The target is an acylphosphatase from Methanomicrobiales.

Target sequence: MQVSPDTSQNAGFSRNNATITLKIEISGHVQNIGFRACARKIAVHLGVTGEVMNLAGGAVLITARGEAFVLEKFISMLYGCPRAVIRGIATKEVDTGDFSDFMVRRGLFSK

Starting nanobody, numbered sequentially along the chain: EVQLLESGGGLVQAGDSLRLSCAASGRTFRFYSMGWFRQAPGKEREFVAAITPVIGNTYYADSVKGRFTISRDNAKNTVYLQMNSLKPEDTAIYYCAARQGFDDEGPFSPGDYDYWGQGTQVTVSS

Predicted complex (target, then binder):
């Protein structure tokens, strides 16, 4: 077991708690309301790494890495972001990327 | 990808209860919307119940409201349909279905689901 500056232990993992990476596309009223900053705050609180960015057409894309049950909690807490109205969420497990933190990224539609 | 296997069907009498289970594969089960559909002989497959991931919103066909309850257990990768006060008109093959993601407008059509089980027969005698 690691001995680290981390103040918590990873005791009690089940077989289905492997670390995964999800692409999470969130539709609804989620741009220009502080949603990306809210997502980062939640991610930092939960120890989720990855990134968040606005997409053309109004959706937000999150790439998030953590244990599955933590990512479930992360998604549930996004519903608490002020002014957000989430109409739908699409997820896909992906094979990509270690992340050291959680960053807000510039969207692909900047002009 | 998700594989689905229903169990718990059988022959019961009107007024009885029965609980269906649907075991799912994969480590991302908790991110799927899960639904139950049924098909009686000579009829089209119809919506019974659904449950969204994460928030766990539930939806029911009017014909089963108050009698059936959908639930899920993410630790066991399983979705359930508790069927109380069964009637002969509930006789059908019951199918479990899954789609990745969810929205709040309801997943009522078979065409909204990507993965299907083989079905389990429920027969309710009078």
């Amino acid at each position: 077991m690691q001995v680290s500056p981390d103040t918590s232990q990873n005791a009690g993992f089940s077989r289905n708690n492997a670390t995964i990476t999800l692409k999470i596309e969130i539709s609804g009223h989620v741009q220009n309301i502080g949603f990306r900053a809210c997502a980062r705050k939640i991610a930092v609180h939960l120890g989720v790494t990855g990134e968040v960015m606005n997409l053309a057409g109004g959706a937000v894309l999150i790439t998030a890495r953590g244990e599955a049950f933590v990512l479930e909690k992360f998604i549930s807490m996004l519903y608490g972001c002020p002014r957000a109205v989430i109409r739908g969420i699409a997820t896909k497990e992906v094979d990509t990327g270690d992340f050291s933190d959680f960053m807000v990224r510039r969207g692909l539609f900047s002009k | 990808e998700v594989q689905l296997l229903e169990s718990g069907g059988g022959l019961v009498q009107a007024g009885d209860s029965l609980r269906l289970s649907c075991a799912a594969s994969g480590r991302t089960f908790r991110f799927y919307s899960m639904g139950w559909f049924r098909q009686a002989p000579g009829k089209e497959r119809e919506f019974v119940a659904a449950i969204t991931p994460v928030i766990g919103n539930t939806y029911y066909a009017d014909s089963v409201k108050g009698r059936f309850t959908i639930s899920r257990d993410n630790a066991k990768n399983t979705v359930y349909l508790q069927m109380n006060s069964l009637k002969p008109e509930d006789t059908a093959i019951y199918y479990c279905a899954a789609r990745q993601g969810f929205d709040d407008e309801g997943p009522f059509s078979p065409g909204d689901y990507d993965y299907w089980g083989q079905g389990t027969q429920v027969t309710v005698s009078s």

All structures here are models, and the effects on binding are predicted from them rather than measured.

Problem: What does T28→L/D103→T, in the binder's CDR1 and CDR3, do to the starting design?

Solution: The pair is predicted to be beneficial and becomes the current lead. L28 rests against target E93 as threonine did, and T103, like the aspartate before it, only grazes target R87 and G88. Leucine offers more nonpolar surface, but the unchanged contacts do not explain the gain or show which edit supplies it.

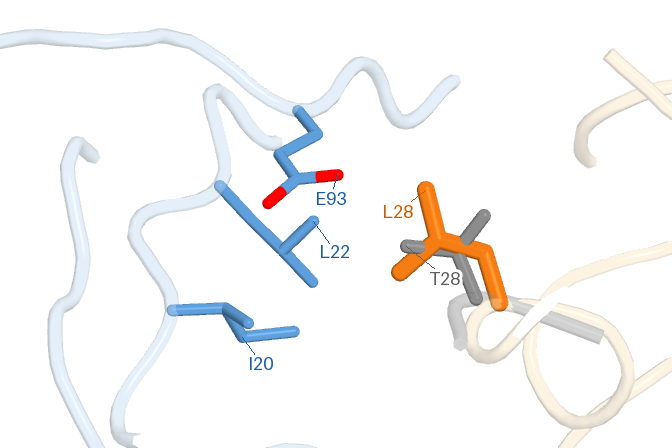
T28→L near target I20, L22 and E93, with the old side chain gray, the new one orange and target residues blue. In every panel, a dashed line is a polar contact in that particular model; some don't hold up in repeat predictions, and the text doesn't count them.

Problem: How does the current lead respond to V54→S/D104→H, in CDR2 and CDR3?

Solution: The prediction is strongly deleterious. Binder V54 lies across E72, I75 and S76 of a target helix, whereas the smaller, polar serine reaches only S76. H104 keeps the backbone hydrogen bond and packing with target R87 but gives up aspartate's salt bridge. Either loss could matter.

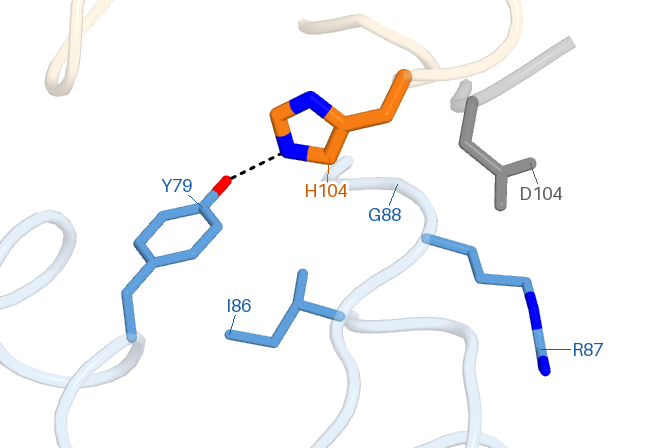
D104→H beside target R87 and G88.

Problem: What follows from I55→E/G101→R, in the same two loops?

Solution: This variant is predicted to be highly deleterious. Binder I55 touches target S76 and Y79, while glutamate keeps only Y79 and brings a charge to an uncharged patch. R101 settles against target A90, which glycine only brushed, but may restrict a backbone that needs glycine's freedom.

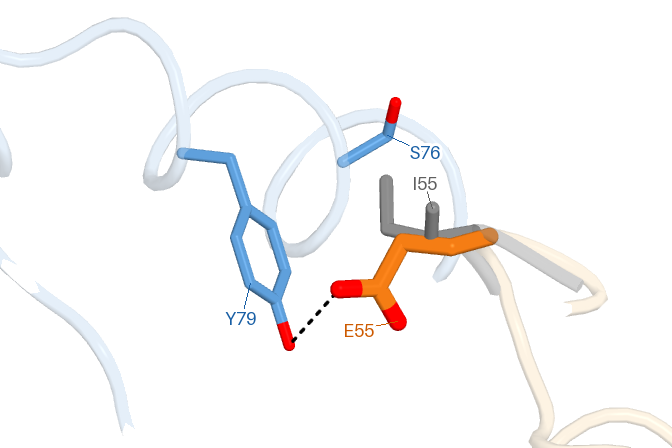
I55→E beside target S76 and Y79.

Problem: What happens with L28→G/Q100→F, which shrinks one side chain and enlarges another?

Solution: A severely deleterious effect is predicted, and the binder can no longer be placed reliably. In the current lead, L28 leans on target E93 and Q100 skims target T91 and K92. Glycine removes a side chain and may loosen CDR1, but without a trustworthy pose the cause stays uncertain.

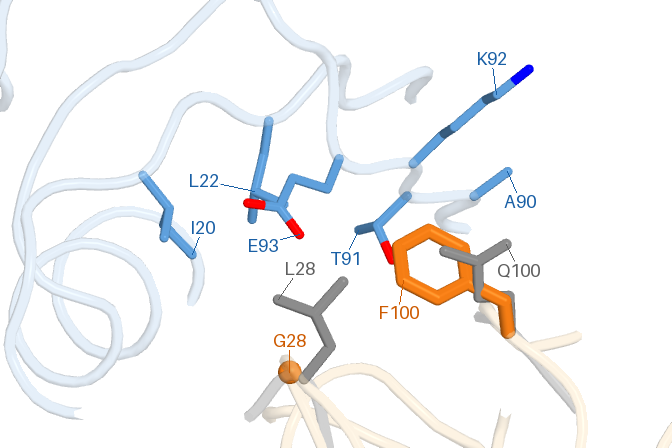
Q100→F/L28→G laid onto the earlier design's pose, near target I20, L22, T91 and E93.

Problem: What about the neighboring CDR3 edits R99→S/Q100→H?

Solution: Together they are predicted to be beneficial, and both are carried forward. Where glutamine made only glancing contact, H100 forms a backbone-to-backbone hydrogen bond with T91 on a target strand. Neither arginine nor serine at binder position 99 steadily touches the target. Since the new bond uses main-chain atoms, either edit might help by repositioning the loop.

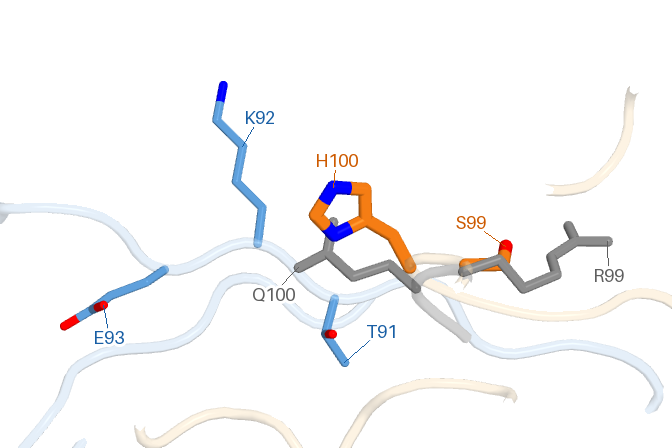
Q100→H/R99→S near target T91, K92 and E93.

Problem: Is anything gained or lost with Y32→L/H100→F, in CDR1 and CDR3?

Solution: The change is predicted to be beneficial, making this the current lead. F100 retains the backbone bond to target T91, and binder position 32 has no lasting target contact before or after, so the contacts leave the gain unexplained. Phenylalanine is evidently acceptable at 100 here, which casts suspicion on glycine in L28→G/Q100→F.

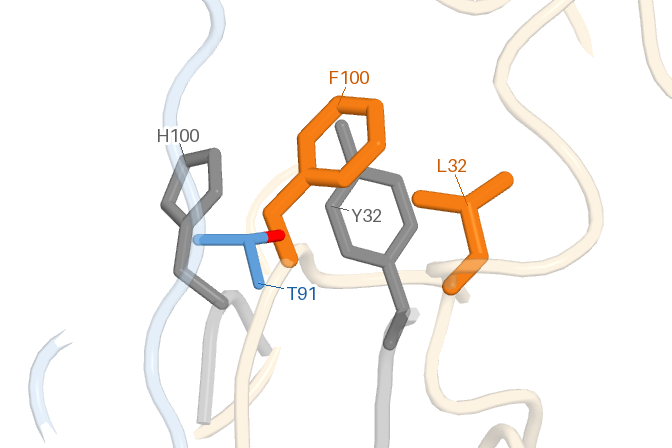
H100→F/Y32→L, shown with target T91.

Problem: How does the CDR3 pair F102→W/T103→I fare?

Solution: It is predicted to be deleterious. W102 covers target G88 and I89 as phenylalanine did, but the backbone hydrogen bond to I89 disappears. I103 remains as marginal to target R87 and G88 as threonine was. One of the bulkier side chains, or their combination, may push the loop off the strand.

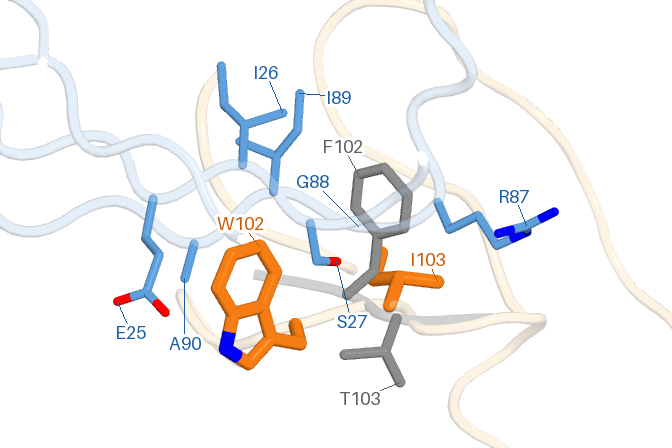
F102→W/T103→I near target R87, G88, I89 and A90.

Problem: What comes of L28→T/F102→Y, which gives both positions a hydroxyl group?

Solution: The variant is predicted to be strongly deleterious. Y102 gains a hydrogen bond to target Y79 and keeps its contacts with I89, but leaves G88. T28 still meets target E93. Elsewhere, binder R27 picks up target I20 while binder I55 loses target S76. An extra hydrogen bond does not guarantee a better interface.

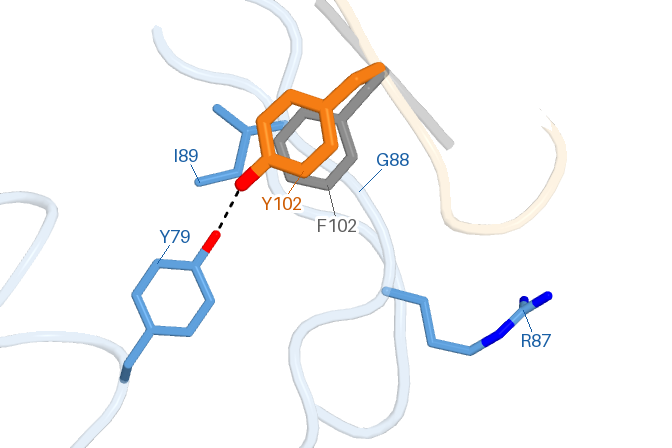
F102→Y near target Y79, G88 and I89.

Problem: And if the same CDR1 edit is paired differently, as L28→T/D104→E?

Solution: Again the predicted effect is very deleterious. E104 preserves the charge and the backbone bond to target R87, yet no longer nestles against that residue, and binder F102 loses target G88. T28 stays on target E93, and binder R27 again reaches target I20. The longer acid may fit poorly, though L28→T, shared with the previous variant, could account for both results.

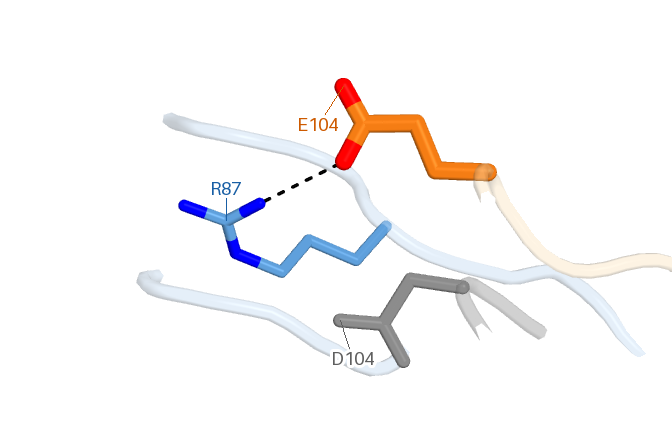
D104→E beside target R87.

Problem: What does F102→W/P107→I do within CDR3?

Solution: This combination is predicted to be beneficial and takes over as the current lead. W102 extends phenylalanine's coverage of target G88 and I89 to R87 while keeping the backbone bond to I89, and binder T103 now sits against G88. Binder position 107 has no steady target contact with either residue. Since F102→W also appeared in a deleterious pair, the partner edit matters: I103 may obstruct the fit, or removing proline may let the loop settle.

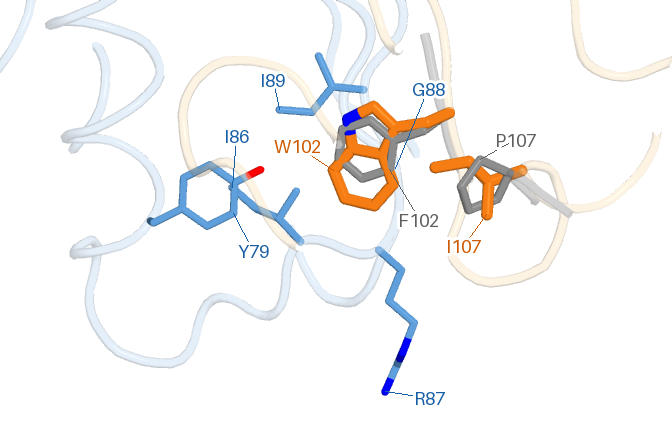
F102→W/P107→I, shown with target Y79, R87, G88 and I89.

Problem: What is the effect of F31→Y/D104→A, in CDR1 and CDR3?

Solution: It is predicted to be severely deleterious, with no dependable binding pose. Binder F31 normally sits among target L22, A68, L71, E72 and I75, a mostly nonpolar pocket where a hydroxyl could be costly to bury. Alanine also removes the acidic side chain beside target R87, so the two effects cannot be separated.

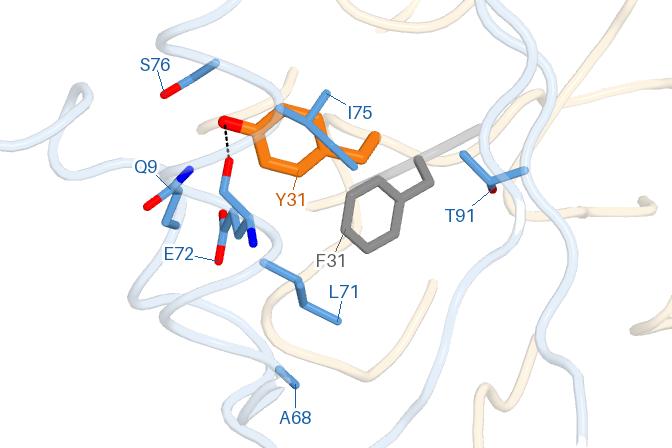
F31→Y near target A68, L71, E72 and I75.

Problem: How does the binder take R30→K/I55→F, which keeps a positive charge in CDR1 and a nonpolar residue in CDR2?

Solution: The outcome is predicted to be strongly deleterious. K30 maintains the salt bridge to target E72 but loses arginine's packing against A68 and F69. F55 touches target Y79 and no longer S76. Shape seems to count as well as chemical class.

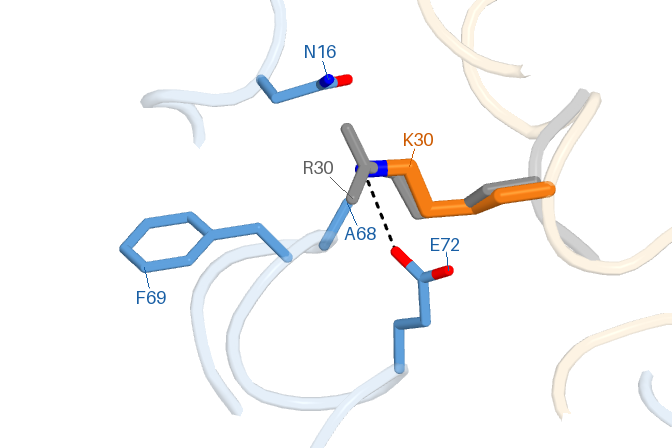
R30→K near target A68, F69 and E72.

Problem: What results from the adjacent CDR1 edits R30→F/F31→Q?

Solution: A highly deleterious effect is predicted, and the model finds no convincing placement. Phenylalanine at binder position 30 cannot form arginine's salt bridge with target E72, and glutamine at 31 substitutes a polar amide for the ring that filled the pocket by target L22, L71 and I75.

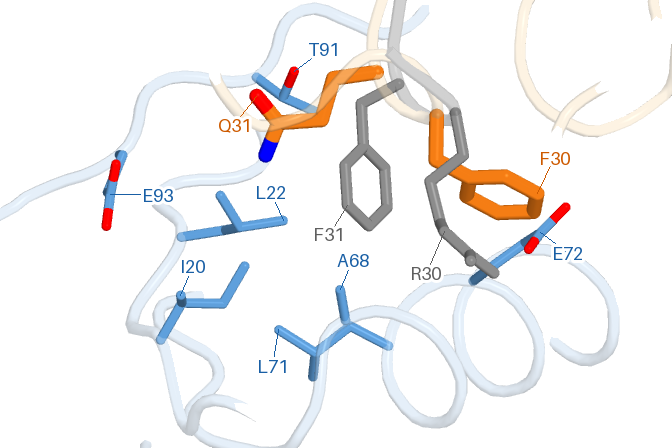
F31→Q/R30→F laid onto the earlier design's pose, near target L22, A68, L71 and E72.

Problem: What if leucine and phenylalanine trade places, as L28→F/F100→L?

Solution: The swap is predicted to be strongly deleterious. F28 reaches target L22, T91 and K92 as well as leucine's partner E93. L100 keeps the backbone pairing with target T91 and adds another hydrogen bond to it. These added contacts do not explain the decline, though the larger ring at 28 might crowd the site.

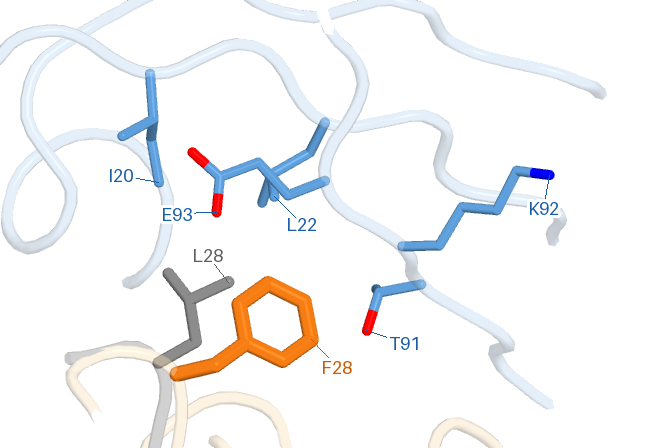
L28→F near target L22, T91, K92 and E93.

Problem: How does F31→V/T103→L, in CDR1 and CDR3, compare with the current lead?

Solution: It is predicted to be severely deleterious, and its pose is unresolved. Valine is nonpolar but probably too short to span the target pocket from L22 to I75 as binder F31 does. Leucine also adds bulk where binder T103 lies against target G88.

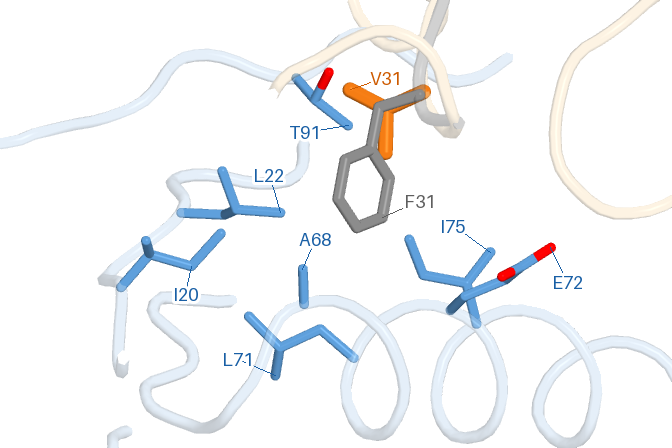
F31→V laid onto the earlier design's pose, near target L22, A68, L71 and I75.

Problem: What happens when CDR3 receives F100→L/T103→S?

Solution: This pair is predicted to be deleterious. L100 again keeps the backbone pairing and adds a hydrogen bond to target T91. S103, lacking threonine's methyl group, slips from packing against target G88 to merely brushing it and R87. The penalty is milder than for L28→F/F100→L, suggesting that F28 is the more costly partner.

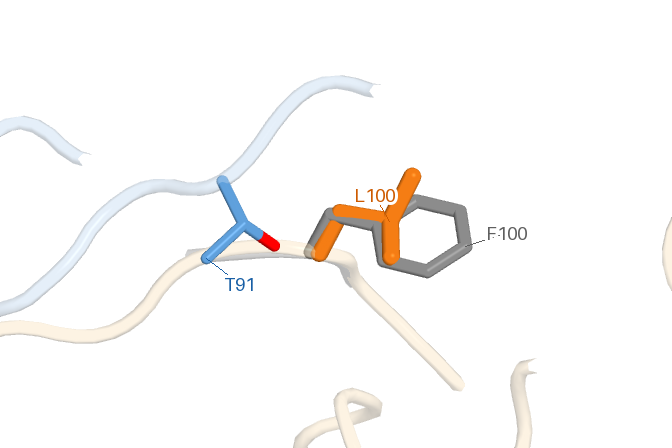
F100→L beside target T91.

Problem: What does R30→F/W102→T bring, moving an aromatic side chain from CDR3 to CDR1?

Solution: The prediction is deleterious. F30 lies against target E72 and I75, giving up the salt bridge and the contacts with A68 and F69. T102 scarcely reaches target I89 and loses tryptophan's broad packing and backbone bond.

The interface also shifts: binder F31 trades target A68 for T91, binder V54 trades target E72 for Y79, binder P53 gains target I89, and binder L28 leaves target E93. That a pose survives with F30 points toward Q31 as the disruption in R30→F/F31→Q.

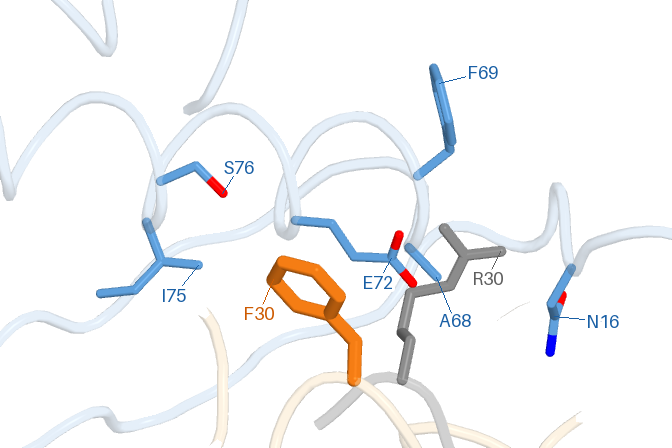
R30→F near target A68, F69, E72 and I75.

Problem: And what of R30→G/W102→T?

Solution: Here the predicted effect is strongly deleterious. G30 hardly touches target E72, and T102 keeps only the backbone bond to target I89. Binder V54 and framework residue N74 both lose target E72, while binder I55 loses target S76. This variant differs from the previous one only at position 30, so glycine fares worse there than phenylalanine, probably because a large side chain helps seat the binder on the helix.

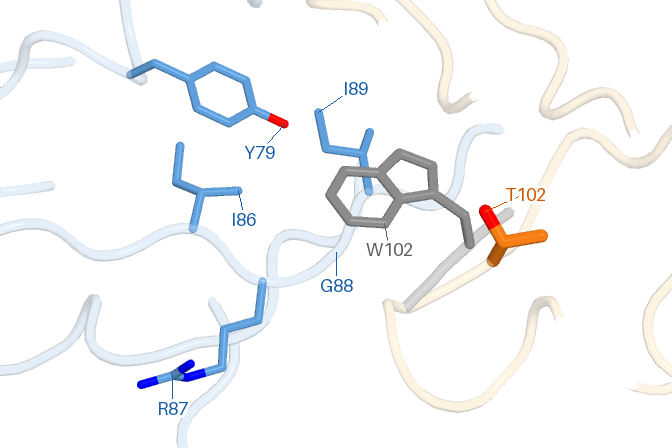
W102→T near target R87, G88 and I89.

Problem: What is the result of R27→I/I55→F, in CDR1 and CDR2?

Solution: The variant is predicted to be highly deleterious. Isoleucine at binder position 27 forfeits arginine's salt bridge to target E93 and finds no steady replacement. F55 retains target S76 and Y79 this time, but binder N74 loses its hydrogen bond to target E72 and binder W102 its packing against target I89. The lost charge pair is a plausible cause, although both variants carrying F55 fare badly.

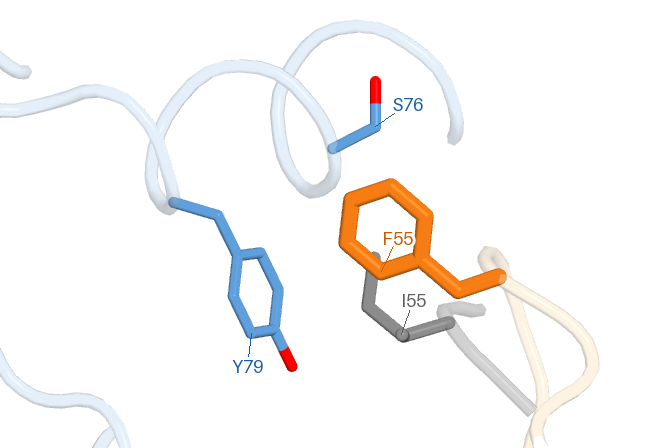
I55→F beside target S76 and Y79.

The best design overall carries T28→L/Y32→L/R99→S/Q100→F/F102→W/D103→T/P107→I. It is predicted to bind far better than the starting nanobody, with a confidently modelled interface.

Final sequence: EVQLLESGGGLVQAGDSLRLSCAASGRLFRFLSMGWFRQAPGKEREFVAAITPVIGNTYYADSVKGRFTISRDNAKNTVYLQMNSLKPEDTAIYYCAASFGWTDEGIFSPGDYDYWGQGTQVTVSS

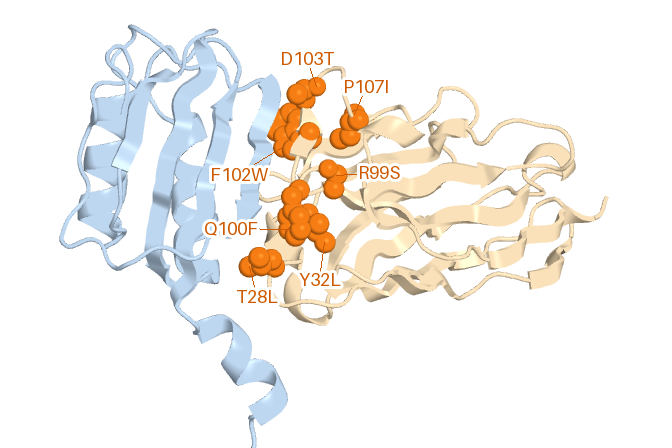
The final complex, with the target pale blue, the binder pale orange and side chains that differ from the start as orange spheres.

So what does this target want from a binder? Along its helix, the predictions favor binder F31 in the nonpolar pocket formed around target L22, A68, L71 and I75, with compact, branched V54 and I55 covering the stretch from target E72 to Y79. They favor arginine at binder positions 27 and 30 to pair with target E93 and E72, leucine at 28 against E93, and N74 hydrogen-bonding to E72.

Along the target strand, they favor a CDR3 whose backbone bonds to T91, I89 and R87 through binder positions 100, 102 and 104. The preferred side chains are phenylalanine at 100, a broad tryptophan at 102, a small threonine at 103 and a short aspartate at 104. Binder L32, S99 and I107 accompany the gains without steady target contact and may act through loop shape.

The predictions disfavor variants that replace F31, remove either arginine, put glycine or phenylalanine at 28, make 54 or 55 polar, enlarge 55 or 103, or alter D104. Because every edit came with a partner, these preferences are firmer for combinations than for single residues, and extra contacts alone are no assurance of better predicted binding.